A tyrosine on a strand of the target, a GIY-YIG domain-containing protein from Alphaproteobacteria, meets both the CDR1 and CDR3 loops of the nanobody studied here.

Target: MADKPTSAGHVSPPRGLKPHHPTPNYVYLIATCDAGQTRSYVGWTTDLEKRLAAHNAGTGAKSTRGRQWRLIHSEVFKTRGEAMAREYALKKDRSARRALMHAAGLDGGSV

Starting nanobody: QVQLVESGGGLVQAGGSLRLSCAASGFTFSTAIFHWYRQAPGKEREWVAAINAGGGTTHYADSVKGRFTISRDNAKNTVYLQMNSLKPEDTAVYYCNVIIPSRSVEGAYYWGQGTQVTVSS

Predicted complex (target, then binder):
């Protein structure tokens, strides 16, 4: 039974200062669904949940402040190098980003 | 309404094999990334394997690479973890985890309840 981290609070994802265990690396595409305007952002992280929350809290990046973001696409990689290379490629491939946003039910967006 | 139901755990002797299943519902299965994580008593939850969307690429922690295989059956909305050459150190509760696109950040991440795997020497 997995402990539900709802109440007692200290459920302990062992958010380690000692990460002897590998963590996956993610490339992600987020988009805003604010009325009338669609924007997108590509990033990478080792903690996708925390990073997405930071974007919505206004502490993720300058370009993402003040908006509510939804996850449109993500890819997982074992190594930082793979994730960083993919992030760079996706940032430069406007056609690929537009296709991903269209598949998620959004028309392209500004990047 | 998102549900992840793990099954297939149990007691097995070292050197043996076991296949875990994670049956998923309530979202578009083919667009989601799945992981297996595990947690032994008193230890940190650790990542085991990942599979990208579609019939996507797979990745493994070094401790299980070559012994474990993650796979997905998009027609059955099920993710599997085939575990071969099991060792006592593989004893843990195994959790299925999903990342679902087109959701808010608070609703993008879901965990199953876990299934116990015990490997005896």
């Amino acid at each position: 039974m997995a402990d539900k981290p709802t109440s007692a609070g200290h459920v302990s994802p062992p958010r380690g200062l000692k990460p002897h265990h590998p963590t996956p690396n993610y490339v992600y595409l987020i988009a805003t669904c604010d009325a009338g305007q669609t924007r997108s952002y590509v990033g990478w992280t080792t903690d996708l949940e925390k990073r997405l929350a930071a974007h919505n809290a206004g502490t993720g990046a300058k370009s993402t402040r003040g908006r509510q973001w939804r996850l449109i696409h993500s890819e997982v990689f074992k190594t930082r190098g793979e994730a960083m290379a993919r992030e760079y490629a996706l940032k430069k491939d406007r056609s690929a980003r537009r296709a991903l946003m269209h598949a998620a039910g959004l028309d392209g967006g500004s990047v | 309404q998102v549900q992840l139901v793990e099954s297939g755990g149990g007691l097995v002797q070292a050197g043996g094999s076991l296949r875990l299943s994670c049956a998923a519902s309530g979202f578009t299965f083919s667009t989601a990334i799945f992981h297996w994580y595990r947690q032994a008593p008193g230890k940190e939850r650790e990542w085991v394997a990942a599979i990208n969307a579609g019939g996507g690429t797979t990745h493994y922690a070094d401790s299980v690479k070559g012994r474990f295989t993650i796979s997905r059956d998009n027609a059955k909305n099920t993710v599997y973890l085939q575990m071969n050459s099991l060792k006592p150190e593989d004893t843990a509760v195994y959790y299925c985890n999903v990342i679902i696109p087109s959701r808010s950040v608070e609703g993008a991440y879901y965990w199953g309840q876990g299934t116990q795997v015990t490997v005896s020497s």

All structures and outcomes here are computed rather than measured, so real binding may differ. Numbering runs sequentially along each chain, following no antibody scheme. Every candidate mutates the baseline, the best nanobody so far.

## Candidate 1: position 99

In CDR3, I99 rests against that tyrosine, target Y26, and against L48. Could I to T at position 99 cost the binder some of its grip?

Prediction: Yes, the modelled grip loosens sharply, and I99 stays. No reliable pose emerges. Threonine is probably too small and polar for this hydrophobic patch.

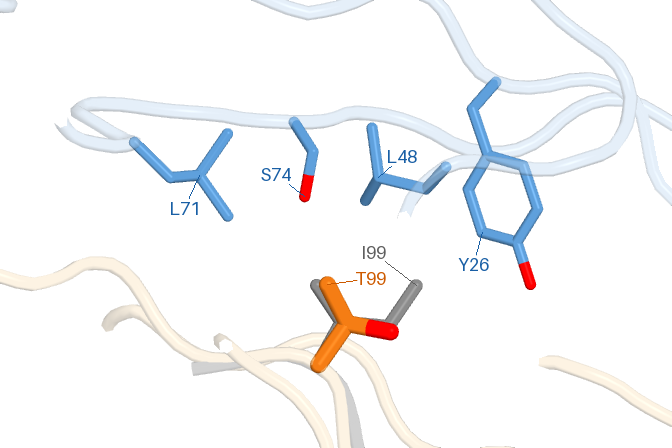
I to T at position 99, with the old side chain gray, the new one orange, and target Y26, L48, L71 and S74 blue. These views use one predicted model apiece and draw its polar contacts as dashes; the description keeps to bonds found in a majority of the models.

## Candidate 2: position 109

Y109 in CDR3 lies against target helix residues L48 and E49. Can you tell whether Y to E at position 109 improves affinity?

Prediction: No, predicted affinity drops steeply, so the baseline holds. The binder cannot be placed with confidence. Glutamate removes the ring and plausibly repels E49.

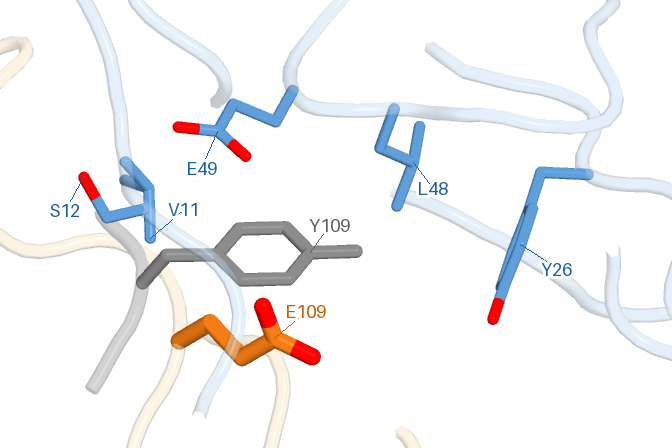
Y to E at position 109, near target Y26, L48 and E49.

## Candidate 3: position 100

I100 in CDR3 only grazes target L71. Would you expect I to R at position 100 to destabilise the complex?

Prediction: No, the complex is likely stabilised, and R100 joins the baseline. Arginine also just grazes L71, so the contacts do not explain the gain.

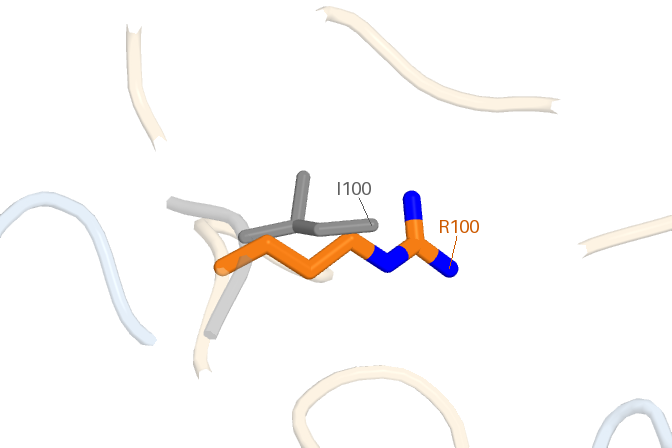
I to R at position 100, with no target residue close enough to draw.

## Candidate 4: positions 35 and 59

H35 in CDR1 touches and hydrogen-bonds to target Y26. H59 in CDR2 bonds to the backbone of target V76 and leans on F77 and K78. What's the verdict on H to E at position 35 with H to D at position 59?

Prediction: Unfavorable, with much weaker computed binding and no dependable pose. Both histidines stay. Acids may be poor substitutes for rings that pack as well as bond, though neither mutation can be blamed alone.

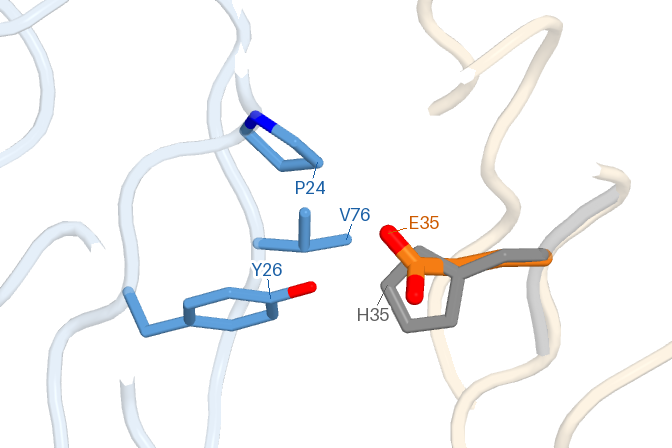
H to E at position 35, laid onto the earlier pose beside target P24, Y26 and V76.

## Candidate 5: positions 109 and 110

In CDR3, Y109 contacts target L48 and E49, hydrogen-bonding to the latter's backbone, while Y110 has no lasting partner. Does Y to F at both positions 109 and 110 give a stronger binder or a weaker one?

Prediction: A stronger one is expected, and both mutations carry forward. F109 gives up the hydrogen bond but adds target L52, and F110 reaches target H10. Better nonpolar packing may be responsible, at either position.

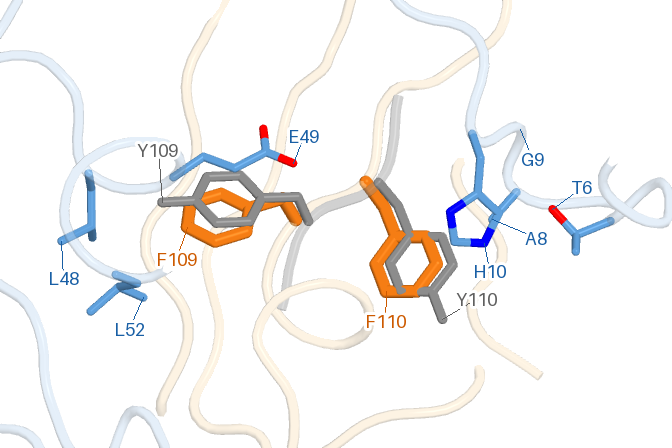
Y to F at positions 109 and 110, near target H10, L48, E49 and L52.

## Candidate 6: position 109

F109 now covers target L48, E49 and L52. Is binding better after F to M at position 109, or not?

Prediction: Modelled binding is worse, so F109 remains. Methionine keeps only E49, although binder V105 picks up target A53. A flexible chain seems unable to cover the leucines as the ring does.

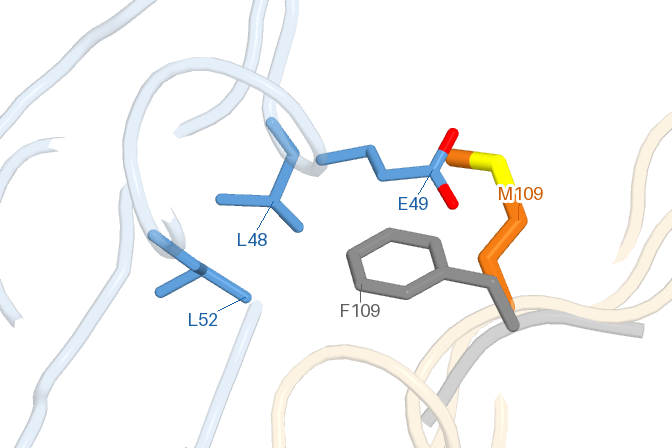
F to M at position 109, beside target L48, E49 and L52.

## Candidate 7: position 102

S102 in CDR3 hydrogen-bonds to target L71, backbone to backbone. Could S to N at position 102 cost some grip?

Prediction: Yes, the predicted grip loosens, and asparagine is dropped. The backbone bond survives, N102 meets target A104, and binder I33 gains target E75, leaving the loss unexplained.

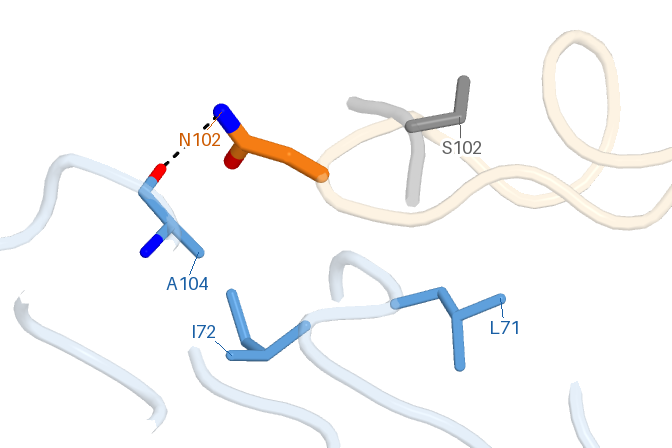
S to N at position 102, near target L71, I72 and A104.

## Candidate 8: positions 102 and 105

In CDR3, S102 pairs with the backbone of target L71, and V105 touches target L52. Could you say whether S to T at position 102 with V to Y at position 105 improves affinity?

Prediction: No, computed affinity is about steady, and neither is adopted. T102 keeps the pairing and adds a backbone hydrogen bond to target R70, while Y105 sits against target Q68 instead of L52. The mutations could be neutral or could offset each other.

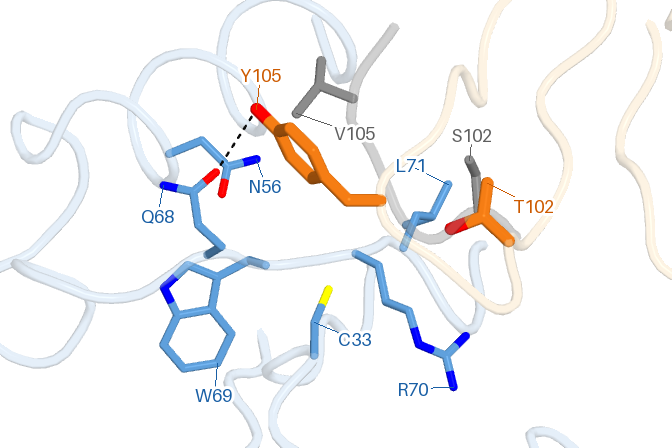
S to T at position 102 and V to Y at position 105, with the old binder laid onto the new pose near target Q68, R70 and L71.

## Candidate 9: position 102

The baseline still has S102 paired with target L71. Would you expect S to T at position 102 alone to destabilise the complex?

Prediction: No, it is likely stabilised, and T102 is kept. The pose shifts, T102's backbone bonds to target R70 as well as L71, and binder V105 moves from target L52 to Q68. Binder R103 no longer sits close to the like charge of R70. The new bond and eased repulsion may explain the gain, which Y105 apparently cancels in the previous candidate.

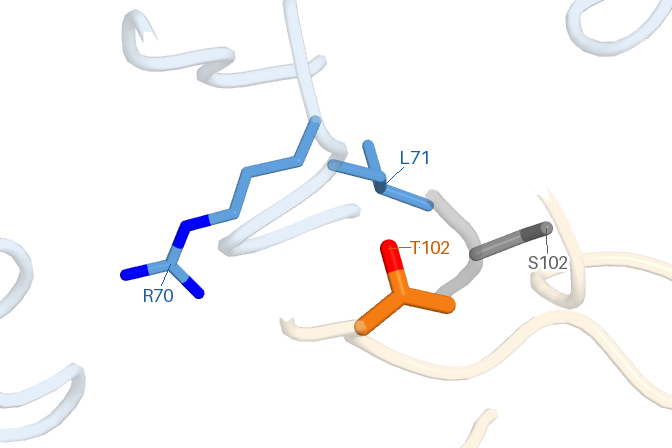
S to T at position 102, beside target R70 and L71.

## Candidate 10: position 33

I33 in CDR1 lies across target strand residues S74 and V76. What's the verdict on I to N at position 33?

Prediction: Unfavorable, with far weaker binding expected, so I33 stays. Asparagine hydrogen-bonds to S74 but leaves V76, the pose shifts, and binder H35 loses its bond to target Y26. Polar bonds seem a poor trade for nonpolar packing here.

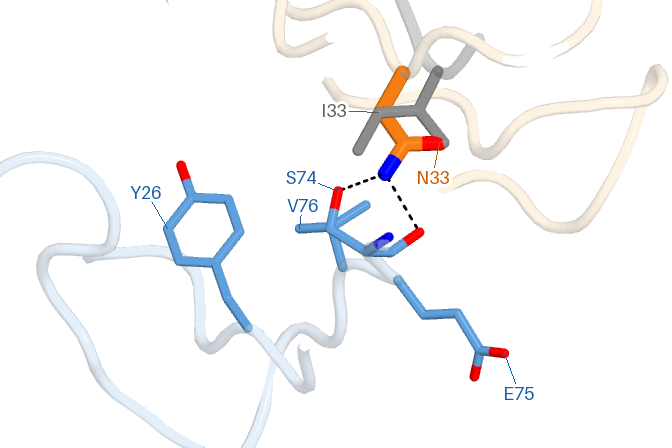
I to N at position 33, near target Y26, S74, E75 and V76.

## Candidate 11: position 33

Starting again from I33 on target S74 and V76, which better describes I to M at position 33: stronger than the baseline, or weaker?

Prediction: Neither; modelled binding is about equivalent, and the baseline stands. Methionine keeps those contacts and adds target Y26 and E75. Nonpolar character appears to matter more than extra reach.

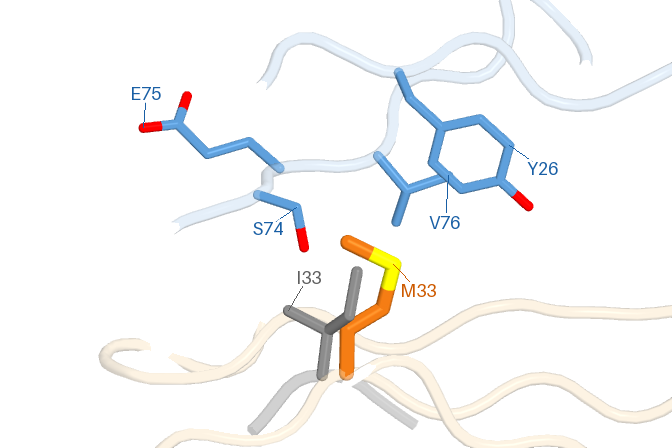
I to M at position 33, near target Y26, S74, E75 and V76.

## Candidate 12: positions 108 and 109

In CDR3, A108 touches target L71, and F109 covers target L48, E49 and L52. Is binding better after A to L at position 108 with F to H at position 109, or not?

Prediction: Computed binding is worse, and both are discarded. In a shifted pose, L108 takes over L48 and E49, H109 merely brushes E49, and binder T102 loses its bond to target R70. Losing phenylalanine may contribute, but the effects cannot be separated.

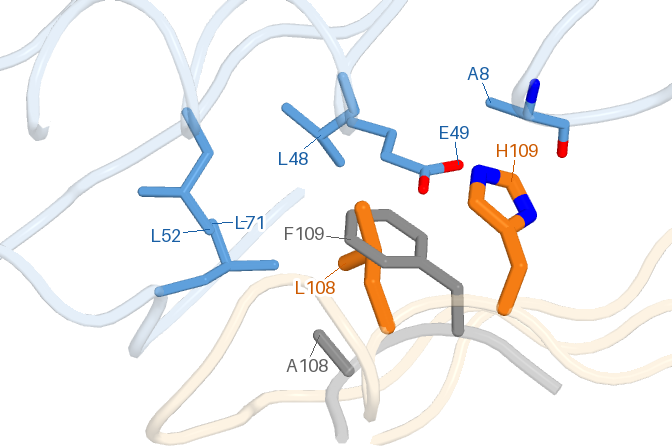
A to L at position 108 and F to H at position 109, near target L48, E49, L52 and L71.

## Candidate 13: position 101

P101 in CDR3 sits against target I72. Could P to W at position 101 cost some grip?

Prediction: No, the expected grip stays much as before, and P101 is retained. Tryptophan holds I72 and reaches target A104, suggesting room for bulk but little reward.

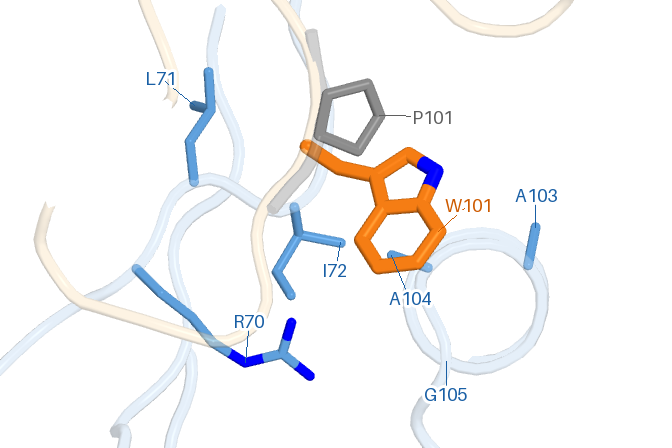
P to W at position 101, near target I72 and A104.

## Candidate 14: position 109

F109 still spans target L48, E49 and L52. Can you tell whether F to L at position 109 improves affinity?

Prediction: No, predicted affinity drops, so F109 stays. Leucine only skims E49, although binder T102 gains a hydrogen bond to the backbone of target L71. As with methionine, hydrophobicity without the broad ring seems insufficient.

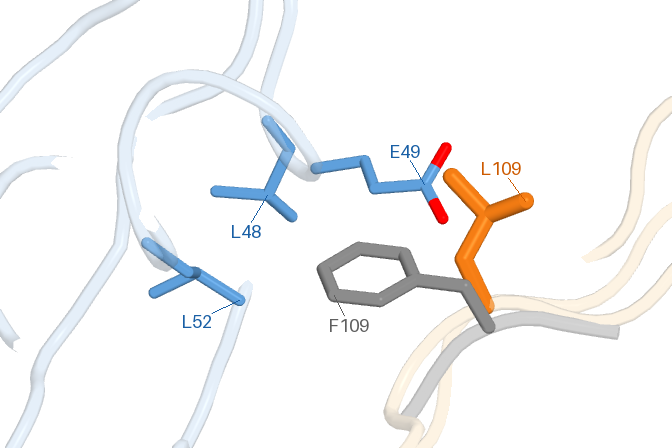
F to L at position 109, beside target L48, E49 and L52.

## Candidate 15: position 50

A50 in CDR2 nestles against target V76. Would you expect A to D at position 50 to destabilise the complex?

Prediction: Yes, it is likely destabilised severely, and A50 remains. No trustworthy pose is found, probably because a larger, charged group is pressed against nonpolar valine.

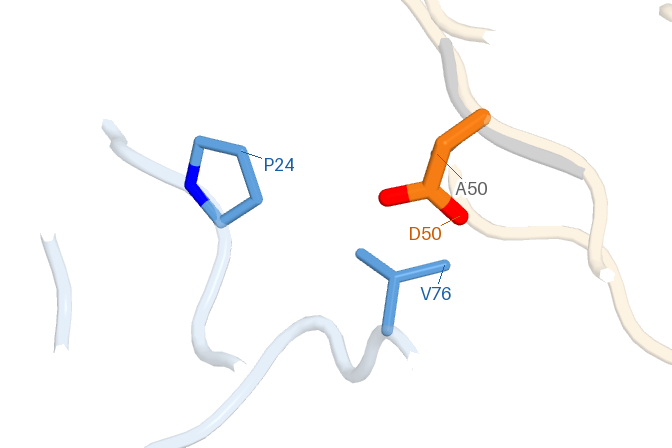
A to D at position 50, laid onto the earlier pose beside target P24 and V76.

## Candidate 16: positions 59 and 103

H59 in CDR2 contacts target V76, F77 and K78, bonding to V76's backbone. R103 in CDR3 lightly brushes target C33, R70 and A104. What's the verdict on H to Y at position 59 with R to H at position 103?

Prediction: Indifferent, with no real change in modelled binding, so neither is kept. The pose shifts, Y59 retains the packing without the bond, and H103 stays peripheral. A ring at 59 may matter more than its hydrogen bond, though the paired mutation leaves this uncertain.

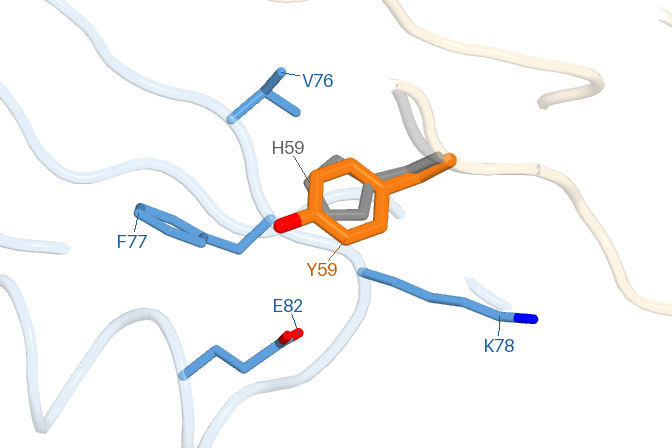
H to Y at position 59, near target V76, F77, K78 and E82.

## What this target wants

The best design carries I to R at position 100, S to T at position 102, and Y to F at positions 109 and 110. It is predicted to bind far better than the start, with a confidently modelled interface.

Final nanobody: QVQLVESGGGLVQAGGSLRLSCAASGFTFSTAIFHWYRQAPGKEREWVAAINAGGGTTHYADSVKGRFTISRDNAKNTVYLQMNSLKPEDTAVYYCNVIRPTRSVEGAFFWGQGTQVTVSS

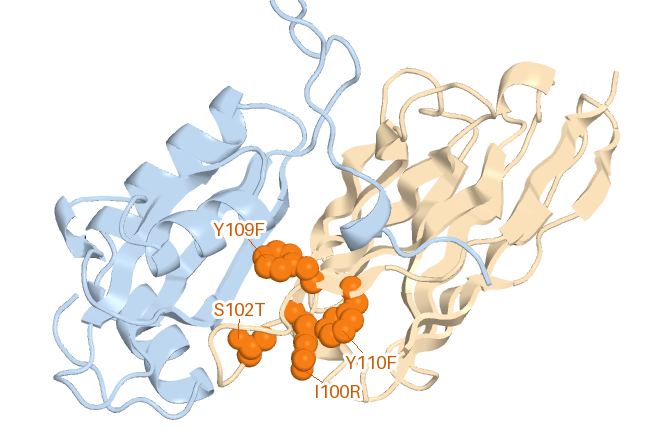
The final complex, with the target pale blue, the binder pale orange and the mutated side chains as orange spheres.

The predictions favor nonpolar cover for the target's Y26 and its helix at L48 and L52: isoleucine at binder position 99, and phenylalanine, rather than methionine or leucine, at 109. Around target V76, they favor isoleucine or methionine at 33 and a small alanine at 50, with binder H35 and H59 supplying packing and hydrogen bonds. Threonine suits the backbone pairing of position 102 with target L71, and arginine helps at 100 for reasons the contacts do not reveal.

They disfavor acids at 50 and 109 or at 35 and 59 together, small polar replacements at 33 and 99, and asparagine at 102. Extra contacts alone do not guarantee stronger predicted binding.